The target is an acyl carrier protein from Streptomyces, one of the small proteins that hold growing chains during fatty acid and polyketide synthesis. Its site is a mostly helical surface where aliphatic side chains lie among acidic ones.

Target sequence: MSTRDRETRVSEKAIVESVAEIVEEVTGIPAGQVTPEKHLIEDLDIDSLALIEVAVAVGEKFKVELSDDELKELHTVGDVVERVRKATITA

Starting nanobody, numbered sequentially along the chain: QLQLVESGGGLVQAGGSMRLSCAASGSRSINTMGWHRQAPGKQRELVAAIYRSFTLYDDSVKGRFTISRDNTKNTVYLQMNSLKVEDTAVYYCARREKRGNGSYQYWGQGTQVTVSS

Predicted complex (target, then binder):
């Protein structure tokens, strides 16, 4: 594992933790269950309206604007984390 | 207890318009609200949702359907224009409400929309 991979994983971990806290606040699902590989609907049972609330809250916390079309492409927690990472790392 | 009362469904000819209403009682807060539909033999699917200023529409209804709300009447609307036979379904109002430490999605009873050719 390279130094870059380790740094990326640590940054990803921080984003994952923040996203997991938002999911818990919106849905009541314990943050410890919210991991990158989990599917938002199939694994976490997040309903379609709750997903909108999560997306808006994530956008507010990280200053990321999520479009209607982008929301439809979010299938896993990792998809949400990646969208945040890309928005915060752009040059 | 939060209750959702839907109205406005019925029979309409293709190309026509219809407005669905969903009035909420037992709550004074407005969270995410939306409309879902279920056609025979199909799963219930999200049609439109509104949260604050954010709106989301299923691709099959974009440009034809408009979701809106009136906070003074605690009511959400679905304006359906240019209706197609494929829009025939039971339409369900849904609303998320924070209760205690949890958040719950509540459903209305459903209203039938039938679009004839």
């Amino acid at each position: 594992m390279s130094t870059r991979d380790r740094e990326t994983r640590v940054s990803e971990k921080a984003i994952v933790e923040s996203v997991a806290e938002i999911v818990e606040e919106v849905t009541g699902i314990p943050a410890g269950q919210v991991t990158p590989e989990k599917h938002l609907i199939e694994d976490l049972d997040i309903d379609s309206l709750a997903l909108i609330e999560v997306a808006v809250a994530v956008g507010e916390k990280f200053k990321v604007e999520l479009s209607d079309d982008e929301l439809k492409e979010l299938h896993t927690v990792g998809d949400v984390v990646e969208r945040v990472r890309k928005a915060t790392i752009t040059a | 207890q939060l209750q959702l009362v839907e109205s406005g469904g019925g029979l309409v000819q293709a190309g026509g318009s219809m407005r669905l209403s969903c009035a909420a009682s037992g709550s004074r807060s407005i969270n995410t609200m939306g409309w879902h539909r279920q056609a025979p033999g199909k799963q219930r699917e999200l049609v439109a949702a509104i949260y604050r200023s954010f709106t989301l529409y299923d691709d099959s209804v974009k440009g034809r359907f408009t979701i809106s709300r009136d906070n003074t009447k605690n009511t959400v609307y679905l304006q359906m224009n240019s209706l197609k036979v494929e829009d025939t379904a039971v339409y369900y109002c849904a609303r998320r409400e924070k209760r205690g430490n949890g958040s719950y999605q509540y459903w209305g009873q459903g209203t039938q929309v039938t679009v004839s050719s």

At the outset, the nanobody's CDR1 and CDR3 meet the target around Leu49 and Glu53, while CDR2 covers a patch running from Ile52 and Val56 to Lys72. All structures are computed, and each effect comes from comparing predicted interfaces, not from measurement.

After the first edit, tyrosine in place of Phe54 in CDR2, the binder is predicted to bind more loosely. Phenylalanine nestles among the target's Ile52, Val56, Ser67, Asp68 and Leu71, whereas tyrosine keeps only Val56 and hydrogen-bonds to Glu60. Nearby links to the target's Asp69 and Lys72 also go. The hydroxyl probably fits this largely apolar pocket poorly, and Phe54 stays.

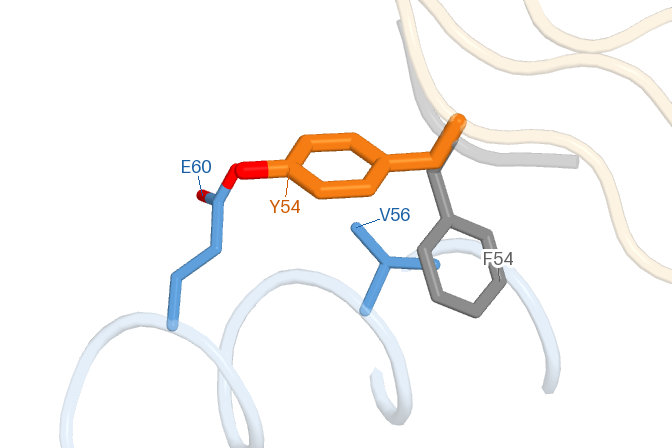
Tyrosine (orange) in place of Phe54 (gray), with target Val56 and Glu60 (blue) and the old binder laid onto the new pose. In every panel, a dashed line is a polar contact in that particular model; the text counts only contacts that most of the models share.

For phenylalanine in place of the binder's Ala49, in CDR2, the predicted outcome is a loss of affinity. Alanine only grazes the target's Leu49 and Ile52. The ring presses against Leu49 and Glu53, but the pose shifts, and the binder's framework His36 loses its contacts with target Ser48 and Leu49. There seems to be too little room for a ring, and alanine is retained.

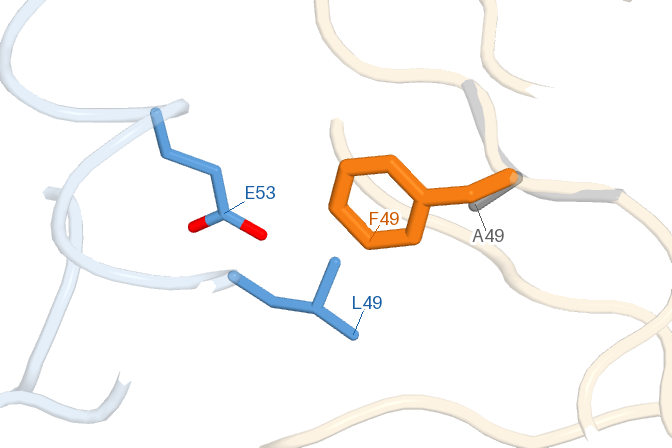
Phenylalanine in place of Ala49, with target Leu49 and Glu53 and the old binder laid onto the new pose.

The binder is next given histidine in place of Arg96 in CDR3, and modelled binding is enhanced. Arginine forms salt bridges with the target's Asp47 and Glu53. Histidine gives these up, hydrogen-bonds to Glu53 and lies against Val26 as well as Leu49 and Ala50. The binder's Thr32 and Lys98 gain hydrogen bonds to the target backbone, although His36 and Ser103 lose theirs to the target. A compact polar ring may suit this partly hydrophobic spot better than a long charged chain. This design becomes the baseline.

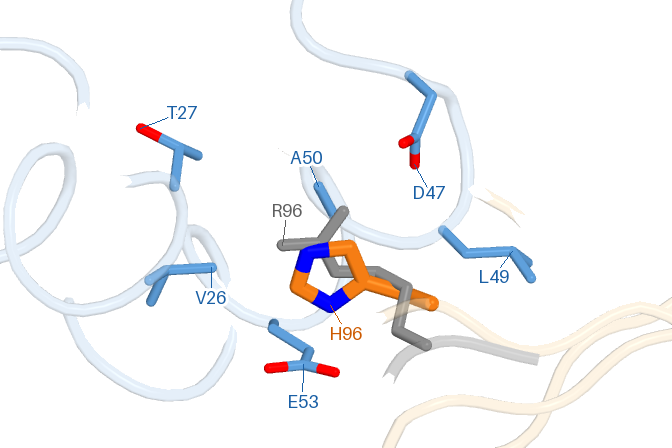
Histidine in place of Arg96, with target Val26, Asp47, Leu49, Ala50 and Glu53.

I would call glycine in place of Asn101, in CDR3, neutral for predicted binding. Asparagine only brushes the target around Gly28, as does glycine, so the side chain appears to contribute little. The baseline stands.

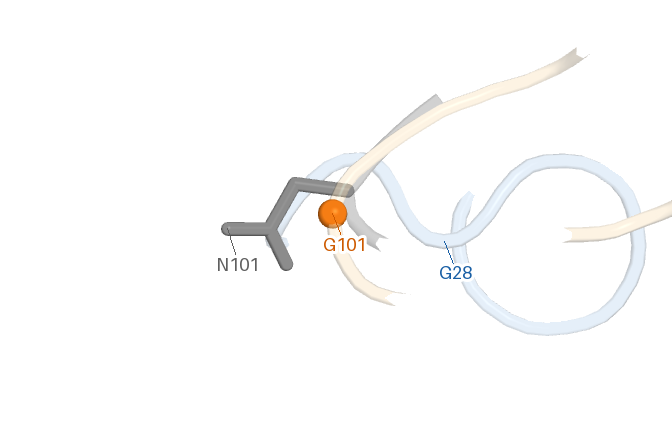
Glycine in place of Asn101, with target Gly28.

With leucine in place of Thr32 in CDR1, the binder is expected to bind less tightly. Threonine touches the target's Leu49, Ile52 and Glu53 and hydrogen-bonds to Glu53 and the Leu49 backbone. Leucine retains only the packing against Leu49 and Glu53, and the binder's His96, Gly102 and Gln105 lose contacts too. Its bulk plausibly disturbs the neighbouring CDR3, and the edit is dropped.

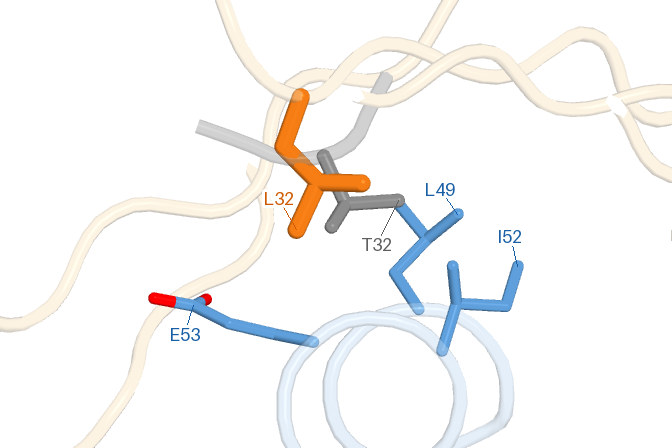
Leucine in place of Thr32, with target Leu49, Ile52 and Glu53.

For phenylalanine in place of both Leu56 and Tyr57 in CDR2, the prediction is a gain of affinity. Phe56 keeps leucine's contacts with the target's Ile52, Asp68 and Lys72, though not Leu71. The backbone of residue 57 now bonds to target Asp68 as well as Lys72, and the binder's His36 regains its bond to target Ser48. A broad ring at 56 may seat the strand better, but this trial cannot separate the edits. Both enter the baseline.

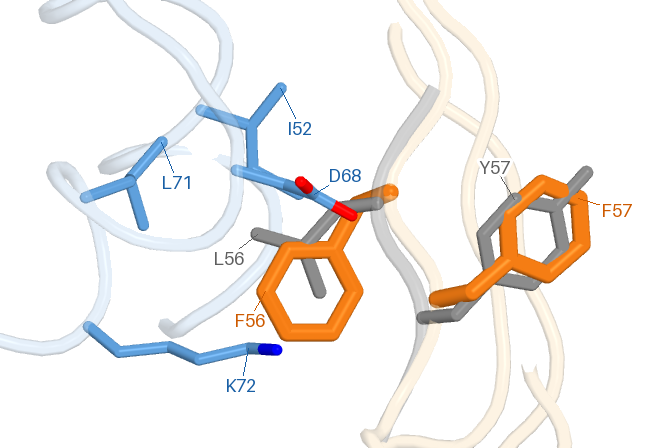
Phenylalanine in place of Leu56 and Tyr57, with target Ile52, Asp68, Leu71 and Lys72.

The binder then receives tyrosine in place of Phe57 and glycine in place of Asn101, with no net effect on computed binding. Either ring at 57 preserves the backbone bonds to the target's Asp68 and Lys72, and residue 101 remains peripheral. This points indirectly to Phe56 as the source of the preceding gain. Neither edit is kept.

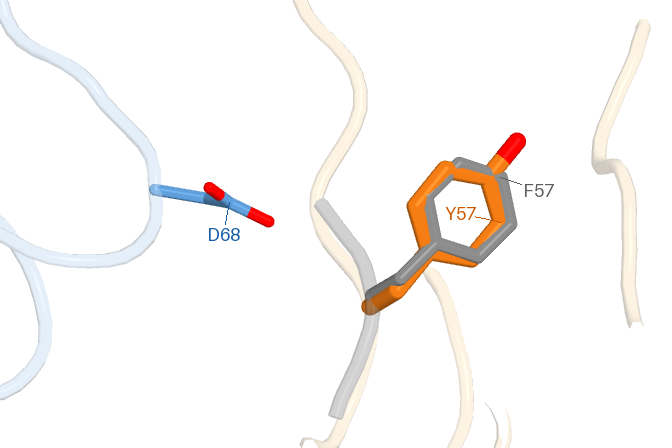
Tyrosine in place of Phe57, with target Asp68.

I would count phenylalanine in place of Tyr51, together with leucine in place of Phe56, as a setback for predicted binding. Within CDR2, residue 51 still rests on the target's Glu53 and Val56, and leucine even recovers the contact with Leu71. The contacts do not explain the loss, and neither edit can be blamed alone. The baseline is unchanged.

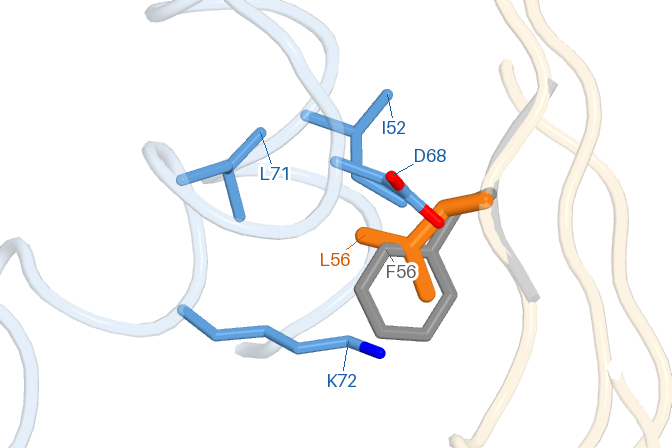
Leucine in place of Phe56, with target Ile52, Asp68, Leu71 and Lys72.

After leucine is put in place of Thr55 in CDR2, the binder is predicted to bind much as before. Both side chains scarcely reach the target's Asp68, so the added hydrophobic surface presumably finds no partner. Threonine remains.

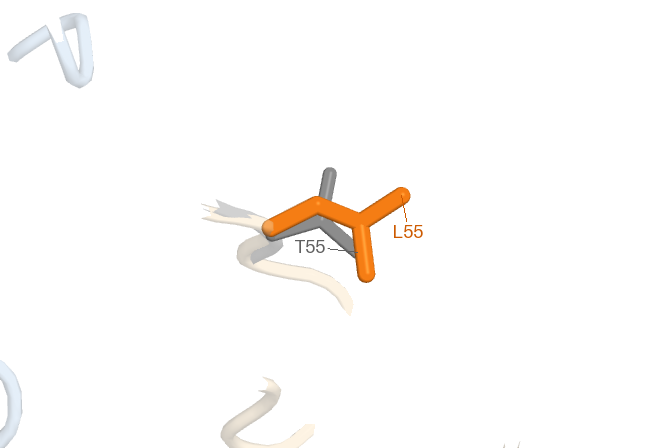
Leucine in place of Thr55, with no target residue near enough to be drawn.

For leucine in place of Phe54, combined with glutamate in place of Arg95 in CDR3, the predicted outcome is a large loss of affinity. Leucine reaches only Val56 in the target's pocket, and the binder's Thr32 and Lys98 lose contacts. Residue 95 hardly meets target Leu49 with either charge. Suspicion falls on position 54, although the pair cannot establish this, and both edits are discarded.

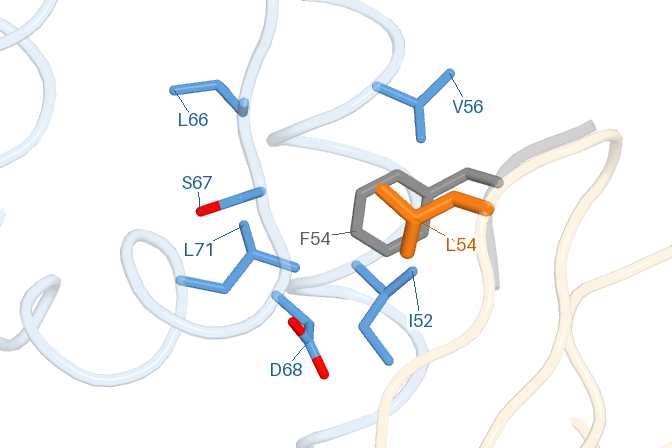
Leucine in place of Phe54 in the double edit, with target Ile52, Val56, Leu66, Ser67, Asp68 and Leu71.

When the only change is leucine in place of Phe54, modelled binding is severely impaired. Packing again shrinks to the target's Val56, while the binder's Thr32 loses its bond to the Leu49 backbone and its Phe57 loses those to Asp68 and Lys72. This edit is therefore sufficient for a large loss, probably because a branched side chain cannot fill the space of a flat ring. Phe54 is retained.

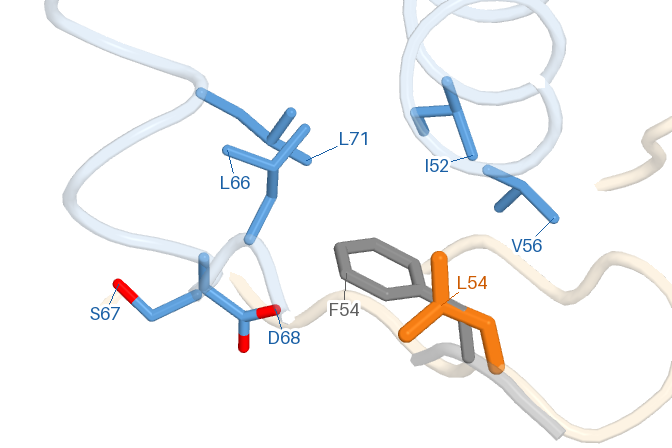
Leucine alone in place of Phe54, with target Ile52, Val56, Leu66, Ser67, Asp68 and Leu71.

I would call glutamine in place of both Phe56 and Phe57 a heavy loss for predicted binding. Yet the contacts persist, and Gln56 even adds a hydrogen bond to the target's Asp68, so they offer no explanation. One possibility is that flexible amides cost more to strip of water than rings do and bury less hydrophobic surface. Both phenylalanines stay.

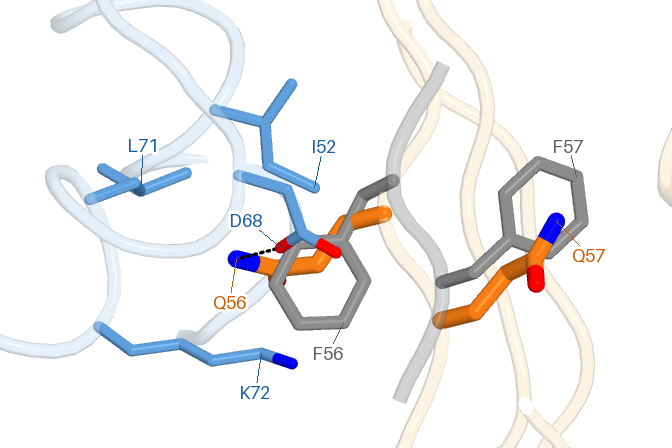
Glutamine in place of Phe56 and Phe57, with target Ile52, Asp68, Leu71 and Lys72.

With tryptophan in place of Phe54, the binder is expected to bind more loosely. Of the target's pocket residues, the indole touches only Val56. The binder's Phe56 and Phe57 lose their hold on target Lys72, which gains a salt bridge from the binder's Asp58. Smaller, larger and more polar replacements all fare worse, suggesting a pocket closely matched to phenylalanine. The baseline stands.

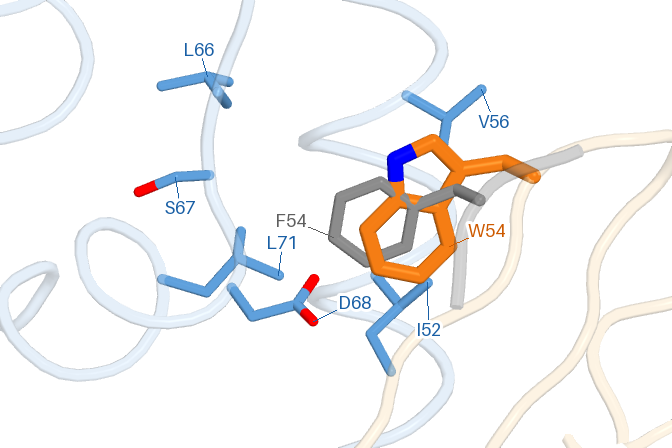
Tryptophan in place of Phe54, with target Ile52, Val56, Leu66, Ser67, Asp68 and Leu71.

For leucine in place of Gln105 in CDR3, the prediction is essentially unchanged affinity. Both residues lie against the target's Asp47 and Leu49. Glutamine's hydrogen bond to the Leu49 backbone disappears, perhaps offset by a new one from the binder's His96 to the backbone of target Val26. The edit is not carried forward.

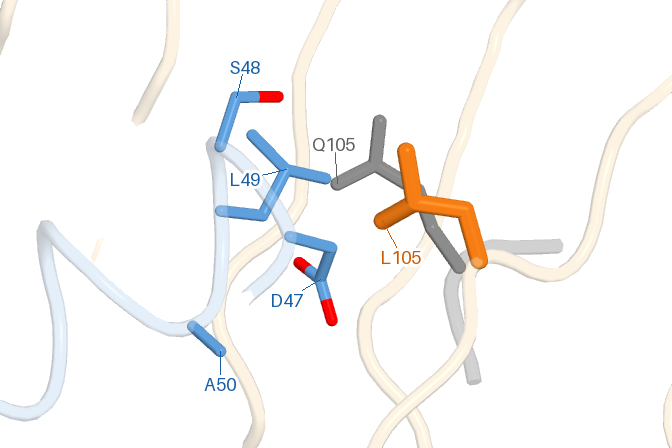
Leucine in place of Gln105, with target Asp47, Ser48, Leu49 and Ala50.

The binder is changed by glutamine in place of Phe57 alone, and computed binding is impaired. The backbone bonds to the target's Asp68 and Lys72 vanish, and the binder's Phe54 slips away from target Ser67. An aromatic residue at 57 may help hold the strand in position. The loss is smaller than with both glutamines, implying that Gln56 adds harm of its own. Phe57 is kept.

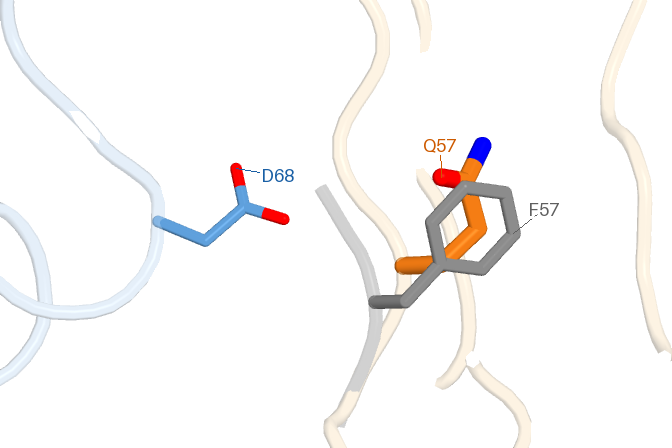
Glutamine in place of Phe57, with target Asp68.

I would call proline in place of Thr32, in CDR1, a winner for predicted binding. Proline sits against the target's Leu49 and Glu53 but gives up threonine's hydrogen bonds and its contact with Ile52, so the contacts do not account for the gain. Its compact ring may stiffen the loop without crowding it. Since leucine loses the same bonds and fares worse, shape seems to matter more here than hydrogen bonding. Proline joins the baseline.

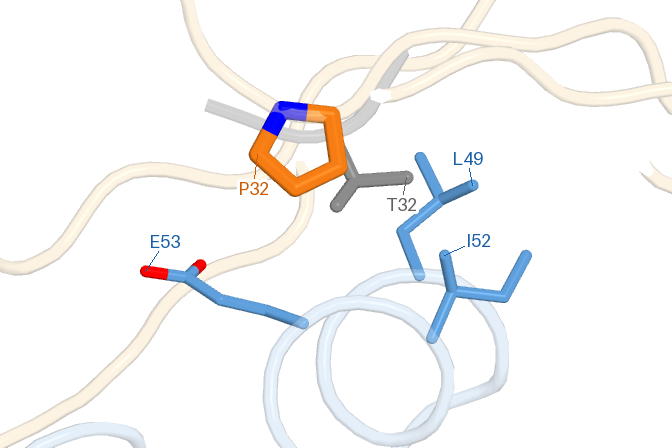
Proline in place of Thr32, with target Leu49, Ile52 and Glu53.

The best design overall carries Pro32, Phe56, Phe57 and His96. It is predicted to bind far better than the starting nanobody, and its interface is modelled with confidence.

Final sequence: QLQLVESGGGLVQAGGSMRLSCAASGSRSINPMGWHRQAPGKQRELVAAIYRSFTFFDDSVKGRFTISRDNTKNTVYLQMNSLKVEDTAVYYCARHEKRGNGSYQYWGQGTQVTVSS

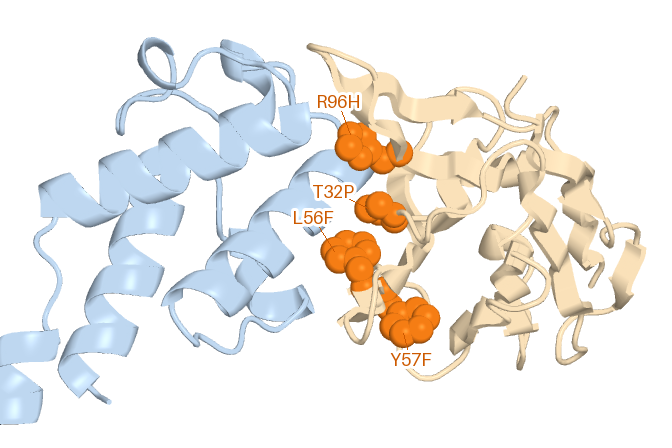
The final complex, with the target pale blue, the binder pale orange and the side chains that differ from the start as orange spheres.

Against this target, the predictions favor an aromatic CDR2. Phe54 fills the pocket formed by the target's Ile52, Val56 and Leu71, Phe56 covers the adjoining surface, and phenylalanine or tyrosine at 57 supports backbone bonds to target Asp68 and Lys72. Around the target's Leu49 and Glu53, they favor compact binder residues: proline at 32, alanine at 49 and histidine at 96. The binder's His36 adds a hydrogen bond, and Arg52, Asp59, Lys62 and Lys98 add salt bridges, although no trial edits them. Positions 55, 101 and 105 tolerate the edits tried without benefit. The predictions argue against leucine, tyrosine or tryptophan at 54, glutamine in place of the rings at 56 and 57, and added bulk at 32 or 49.